An exposed stretch of strands and loops poses a mixed chemical problem: a binder has to satisfy backbone hydrogen bonds, cover hydrophobic side chains and accommodate the charges between them. Here the site belonged to the protein with UniProt accession P30636, and the binder was a nanobody. All structures and changes in binding came from prediction rather than measurement.

Target sequence: MSKKLKPFEILEDSCASVCIWLNGEPTAISNRAENLWNKAKYRVATDGAVNEILKRKSFVEWPHIICGDFDSINKQIDTKNAKVVHLPDQDYTDLSKSVQWCLEQKTLTSWEFENIVVLGGLNGRFDHTMSTLSSLIRFVDSQTPVIVLDSRNLVLAVPTGDSNLDVNLEMTTKMCGIIPIVQKETIVSSIGLKYEMENLALEFGKLISTSNEVTTSQVFLKSSSSLIFSIELENWVYKLDSL

Starting nanobody: EVQLVESGGGLVQPGRSLTLSCAASGFTFSDYYYGWYRQAPGKQRELVAAIFEEGIIHADSVRGRFTISRDNAKNSIYLQMNSLRPEDTALYYCARYTSGLSYASGFDYWGQGTQVTVSS

Backbone model:
Amino acid sequence: MSKKLKPFEILEDSCASVCIWLNGEPTAISNRAENLWNKAKYRVATDGAVNEILKRKSFVEWPHIICGDFDSINKQIDTKNAKVVHLPDQDYTDLSKSVQWCLEQKTLTSWEFENIVVLGGLNGRFDHTMSTLSSLIRFVDSQTPVIVLDSRNLVLAVPTGDSNLDVNLEMTTKMCGIIPIVQKETIVSSIGLKYEMENLALEFGKLISTSNEVTTSQVFLKSSSSLIFSIELENWVYKLDSL
Amino acid sequence: EVQLVESGGGLVQPGRSLTLSCAASGFTFSDYYYGWYRQAPGKQRELVAAIFEEGIIHADSVRGRFTISRDNAKNSIYLQMNSLRPEDTALYYCARYTSGLSYASGFDYWGQGTQVTVSS
């Protein structure tokens, strides 16, 4: 049975999402990201993001939850009415711990949401970007999709087996990549890409699919391992002559 | 000397078929991968199909109509072109692919090309 992936639903007004603000790289946060944060049903900030949220207090809502191990936040930080959640496990990244905690809230506190959206995981220190991709793969089989977004990129993991990916062609430049980041050969077939793959062996360090292009609003992917799928978002400022 | 020599092009009517061939010499054929590119007048060269150790890539515009294959014993690569359309009119190049990160790059040698013209 084919898995249905609808990553652009996070951009719809009717979608109930948890938004995780992972860290605050100033040049990565866009008006789109601020709107997603403000509209989120649950706003979760990691301890590394609190200072950037404070700087943007005229534009963004305060978090419902502030979480982390708090080595980087002194006890002097005014958390206001946000719930503070201590996630001390040093064996896992901030993103992995935050996502896991949010998923647990569906059973422990009856939180209701359809997606987890992550901000701030795709720039700054490159090793953090690689950690973000690792976390996406870790949660690829979650019933609740995890999607990472910045001003230019929407990124998600695609599971083993057959997947149908819904693409909102109005919101994207259509430029995309299919990245075989799992450490083994990954056999891929596709429909709905400019460069179709037919039982193609992809492997990180050998052959990957970059500079491909979505050609339909429904992209089929068959894969022998989990993949990272990235797609470039339409930039209205670029389209409107750099407003 | 590395050589890739294309043949099999010509003038055909829409809906007909052609088989393009590329004879490789001057290197160990089985060490490489291969592709067919095309360039129509006034357009950029575009990938049509490529064949790797496992699997193939093809442009969506030729899906179900064109098939790439290779014959290691004859040091040859083929492009079977069925249901030809006027927009398939182009100069077709055989290319050799060395290891690379993207199939949009990494080809290191090109043939001279063979012309395919699809016209009534």

Numbering is sequential along each chain, not by an antibody scheme. The starting nanobody was the first running best.

## Step 1: Ile56→Ser, Ala59→Trp, Gly100→Trp

In the binder's CDR2, Ile56 lay against target Glu198 and shared a backbone hydrogen bond with it. Binder Ala59 and Gly100 only grazed target Lys194 and Lys206, respectively. The substitutions were expected to weaken the complex greatly and were dropped. No reliable pose emerged, so none could be blamed individually.

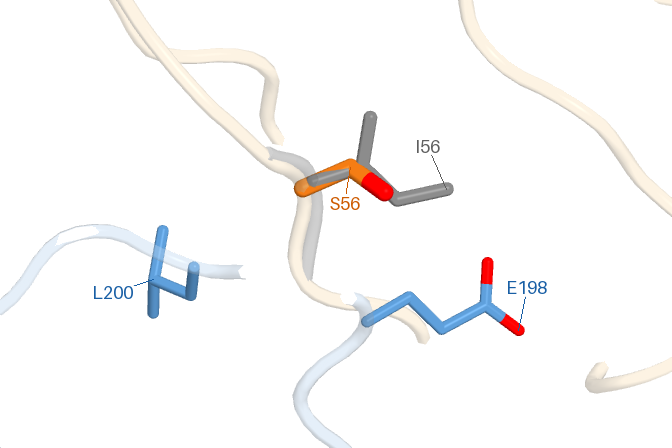
Ile56→Ser near target Glu198 and Leu200, with the old side chain gray, the new one orange and target residues blue. These views use one predicted model apiece and draw its polar contacts as dashes; the discussion ignores those that don't recur across predictions.

## Step 2: Gly55→Asn

Gly55 in CDR2 made a backbone hydrogen bond with target Asn199. The variant was predicted to lose much of its affinity and was set aside. Its placement was uncertain, but the loop may need a backbone shape that glycine adopts most easily.

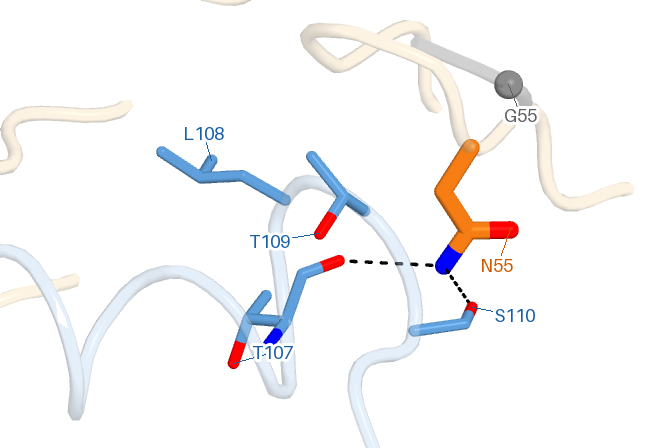
Gly55→Asn with target Thr107, Leu108, Thr109 and Ser110, the old binder overlaid on the new pose.

## Step 3: Phe52→Asp, Ile57→Trp

In CDR2, Phe52 rested on target Leu200 and Leu207, and Ile57 on target Tyr195 and Leu200. With both substitutions, the nanobody was modelled as a far looser partner, and neither was kept. No dependable contacts could be assigned. A charge beside leucines or an oversized ring could each have been responsible.

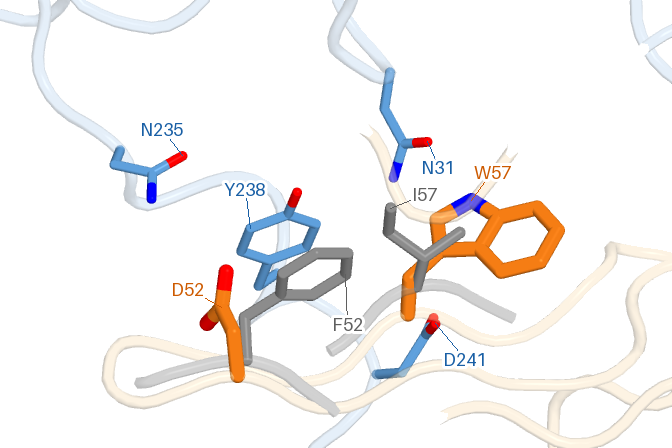
Phe52→Asp and Ile57→Trp with target Asn31, Asn235, Tyr238 and Asp241, the old binder overlaid on the new pose.

## Step 4: Phe52→Tyr, Ile57→Met, Tyr103→Val

Binder Phe52 and Ile57 covered that same hydrophobic patch, while Tyr103 in CDR3 touched target Tyr195 and Ser209 and hydrogen-bonded to Ser209 and Asn212. For this trio, predicted binding was higher, making it the running best.

Tyr52 retained both leucine contacts, while Met57 and Val103 each kept only target Tyr195. Binder Ser102 gained a hydrogen bond to the backbone of target Thr210, and binder Asp60 lost its packing against target Glu196. CDR3 may have settled more comfortably, though no substitution was isolated.

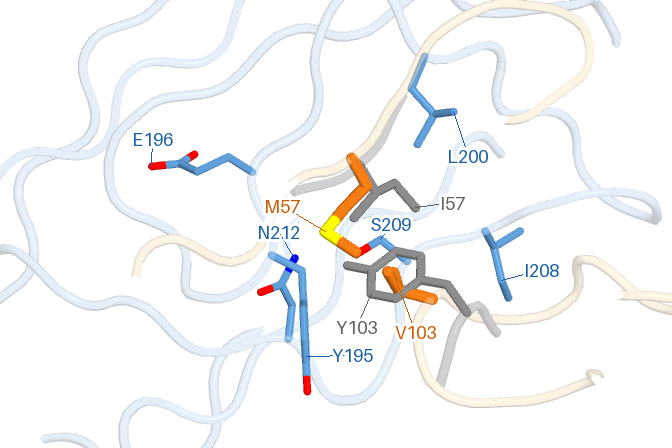
Tyr103→Val and Ile57→Met near target Tyr195, Leu200, Ser209 and Asn212.

## Step 5: Tyr52→Phe, Met57→Phe, Val103→Tyr

Binder Tyr52 contacted the two target leucines, and Met57 and Val103 met target Tyr195. The computed outcome was a large loss, with no trustworthy pose, so the running best stood. This variant differed from the start only by Phe57, suggesting that a ring fitted poorly there.

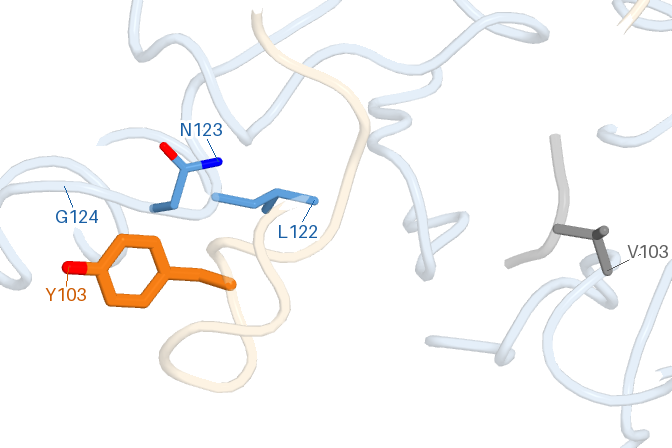
Val103→Tyr with target Leu122, Asn123 and Gly124, the old binder overlaid on the new pose.

## Step 6: Ile56→Met

Binder Ile56 held target Glu198 through packing and a backbone hydrogen bond. Predicted affinity went up, and Met56 was carried forward. It preserved both contacts, while binder Val103 left target Tyr195 for Leu207 and Ser209 and gained a backbone bond with Ile208. The unbranched side chain may have helped indirectly, by letting CDR3 reseat.

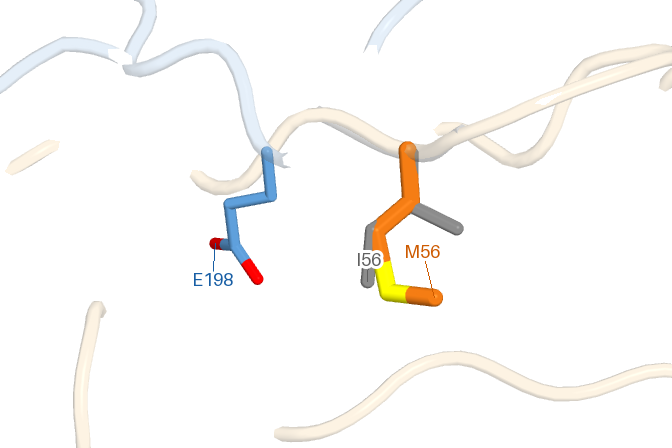
Ile56→Met beside target Glu198.

## Step 7: Glu54→Met

Glu54 in CDR2 touched target Ala201, bonded to its backbone, and sat near the like charge of target Glu185. The substitution was expected to leave the complex about as stable, and was not retained. Met54 kept the Ala201 contacts and reached target Ile187. Removing the repulsion and adding packing was apparently not enough.

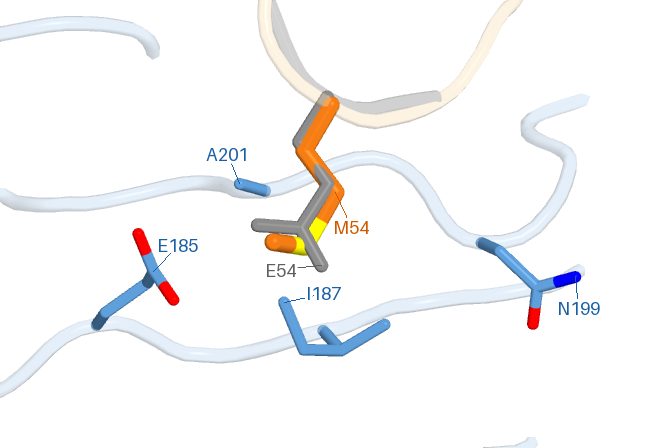
Glu54→Met near target Glu185, Ile187, Asn199 and Ala201.

## Step 8: Met57→Glu

Binder Met57 leaned on target Tyr195. The variant was predicted to lose affinity sharply and was discarded. It had no credible pose, plausibly because burying a carboxylate against a hydrophobic patch is costly.

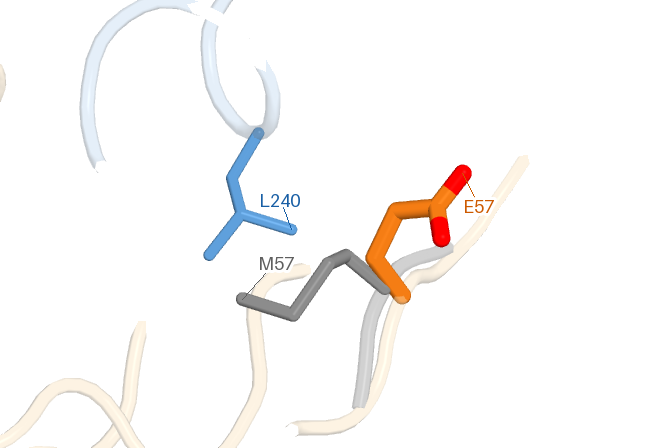
Met57→Glu with target Leu240, the old binder overlaid on the new pose.

## Step 9: Val103→Ile

Binder Val103 touched target Leu200, Leu207 and Ser209, with a backbone bond to Ile208. With isoleucine there, the nanobody was modelled as an essentially unchanged partner, so valine stayed. Ile103 traded target Leu200 for Met197, and framework Leu47 of the binder met target Tyr195. The extra carbon seemed to redistribute packing without improving it.

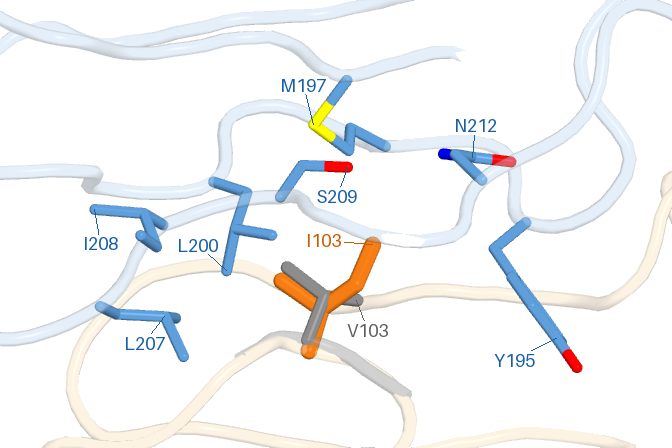
Val103→Ile among target Met197, Leu200, Leu207, Ile208 and Ser209.

## Step 10: Glu54→Lys

Binder Glu54 still lay on target Ala201, close to Glu185. For this charge reversal, computed binding was higher, and Lys54 joined the running best. It kept the Ala201 contacts, packed against Glu185 and formed a salt bridge with it. Since neutral methionine had made little difference, the opposite charge probably supplied the gain.

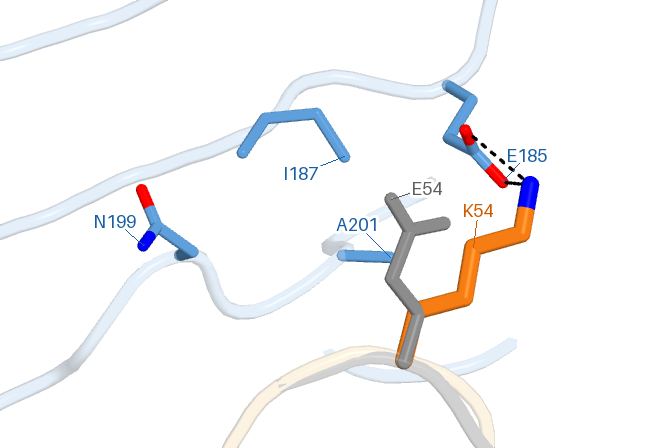
Glu54→Lys near target Glu185, Ile187, Asn199 and Ala201.

## Step 11: His58→Tyr, Leu101→Ser

His58 in CDR2 paired with the backbone of target Glu196, and both touched and hydrogen-bonded to Glu198. Leu101 in CDR3 paired with the backbone of target Ile208. The predicted outcome was no appreciable change, and neither substitution was adopted. Tyr58 lost the Glu198 contacts, but both backbone bonds survived, perhaps explaining the tolerance.

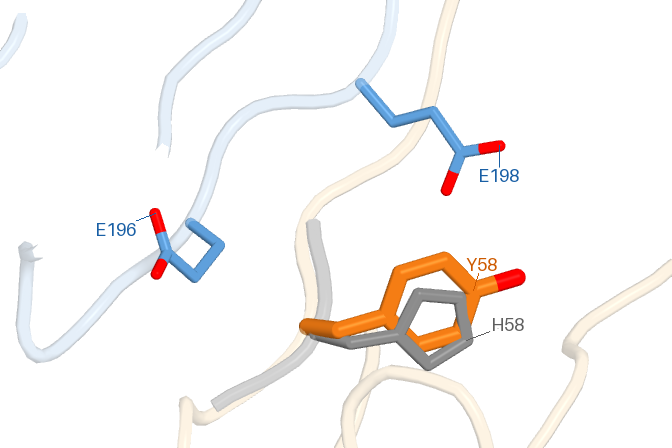
His58→Tyr beside target Glu196 and Glu198.

## Step 12: His58→Phe, Ala104→Trp

Binder His58 engaged target Glu196 and Glu198, and Ala104 in CDR3 touched target Tyr195. Predicted affinity went down, leaving the running best in place.

Phe58 lost the hydrogen bond to Glu198, while Trp104 stayed on Tyr195. Despite some new contacts elsewhere, binder Val103 returned to Tyr195, giving up target Leu207, Ser209 and the Ile208 backbone bond. The bulky indole may have displaced CDR3, although it was not tested alone.

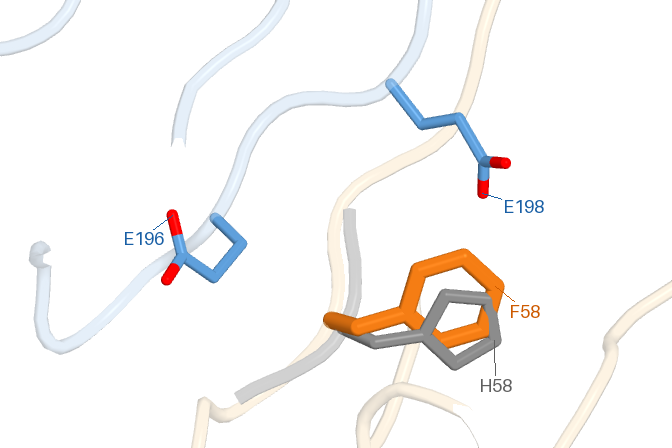
His58→Phe beside target Glu196 and Glu198.

## Step 13: His58→Tyr, Ala59→Leu

Binder His58 contacted the same two target glutamates, while Ala59 scarcely reached target Lys194. The pair was expected to strengthen the complex and was carried forward. Tyr58 kept only the backbone bond to Glu196, and Leu59 lay against target Lys194 and Tyr195. That added packing was the likelier cause, given step 11, but neither substitution was tried singly.

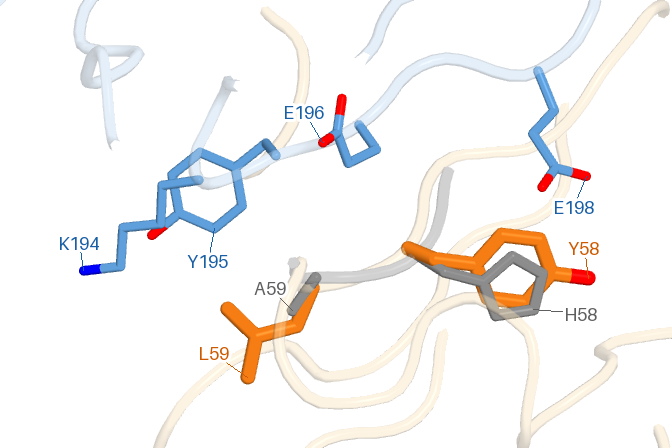
His58→Tyr and Ala59→Leu near target Lys194, Tyr195, Glu196 and Glu198.

## Step 14: Gly55→Gln

Binder Gly55 now only brushed target Glu198, Asn199 and Leu200. The variant was predicted to lose a great deal of affinity, so glycine remained. As with asparagine, no reliable pose emerged, again suggesting a need for glycine's flexibility or small size.

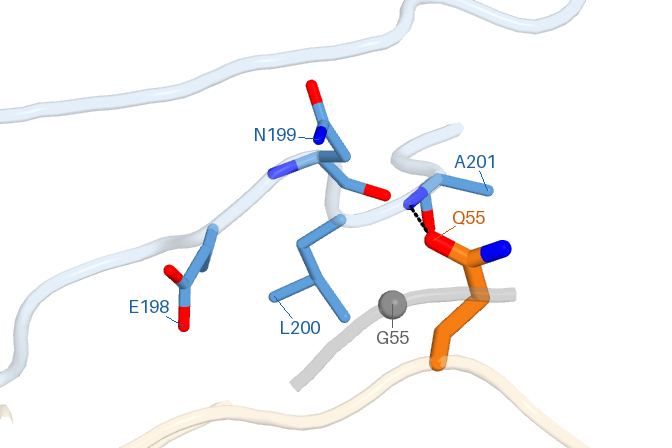
Gly55→Gln with target Glu198, Asn199, Leu200 and Ala201.

## Step 15: Tyr52→Met, Ser102→Phe

Binder Tyr52 covered target Leu200 and Leu207, while Ser102 hydrogen-bonded to the backbone and side chain of target Thr210. With these substitutions, the nanobody was modelled as a looser partner, and both were dropped.

Met52 and Phe102 both settled on the leucines, and the Thr210 bonds vanished. CDR3 gained some packing, but binder Leu101 lost target Lys206 and its Ile208 backbone bond, and binder Arg63 lost its salt bridge to target Glu196. The new packing apparently did not repay these losses.

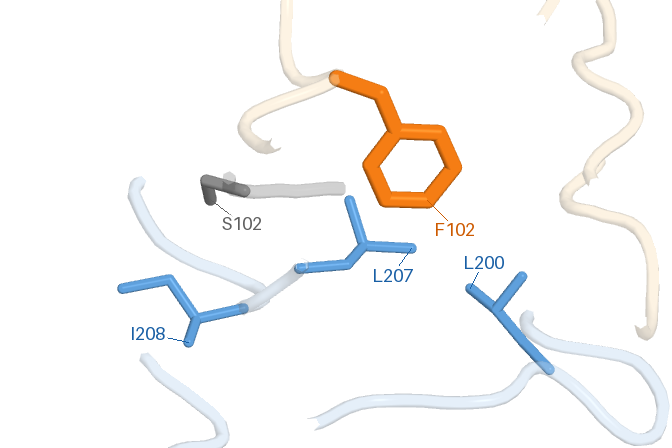
Ser102→Phe with target Leu200, Leu207 and Ile208, the old binder overlaid on the new pose.

## Step 16: Met56→His, Leu59→Asp, Leu101→Met

Binder Met56 paired with the backbone of target Glu198, Leu59 covered target Lys194 and Tyr195, and Leu101 touched target Lys206 and bonded to Ile208. For this set, predicted binding was slightly lower, and it was not kept.

His56 added a hydrogen bond to Glu198, Asp59 formed a salt bridge with Lys194, and Met101 and Val103 reached target Gly205 and Leu200, respectively. These gains may not quite have replaced the packing of Leu59.

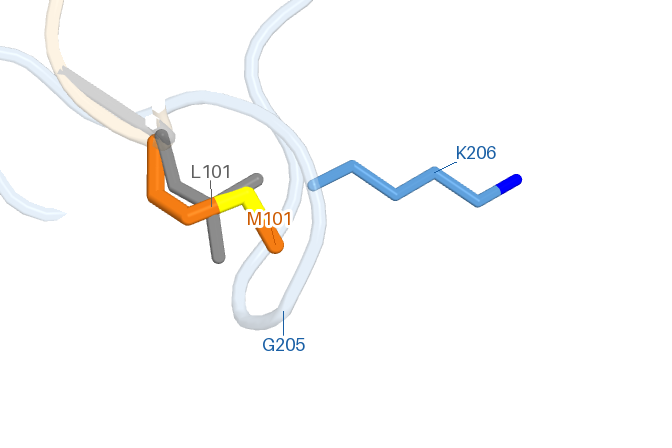
Leu101→Met beside target Gly205 and Lys206.

## What the predictions favored

The best design came from step 13 and was predicted to bind far better than the start, with a confidently modelled interface. It carried Phe52→Tyr, Glu54→Lys, Ile56→Met, Ile57→Met, His58→Tyr, Ala59→Leu and Tyr103→Val.

Final nanobody: EVQLVESGGGLVQPGRSLTLSCAASGFTFSDYYYGWYRQAPGKQRELVAAIYEKGMMYLDSVRGRFTISRDNAKNSIYLQMNSLRPEDTALYYCARYTSGLSVASGFDYWGQGTQVTVSS

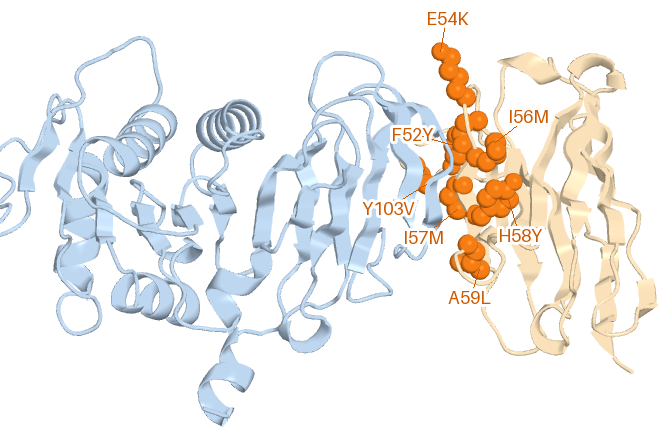
The final complex, with the target pale blue, the binder pale orange and side chains differing from the start as orange spheres.

The predictions favored backbone pairing from binder positions 54, 56, 58 and 60 to target Ala201, Glu198, Glu196 and Lys194, and from 101 and 103 to target Ile208. Over the hydrophobic patch of target Tyr195, Leu200 and Leu207, they favored an aromatic residue at binder position 52, methionine at 57, leucine at 59 and valine or isoleucine at 103. Methionine was preferred to isoleucine at 56. Binder Lys54 and Arg63 answered the charges of target Glu185 and Glu196, and Ser102 supplied hydrogen bonds to target Thr210.

The clearest things to avoid in the binder were replacing Gly55 and placing an acid or an aromatic ring at 57. Bulky rings at 102 or 104, and acids at 52 or 59, were also disfavored, though only tested alongside other substitutions.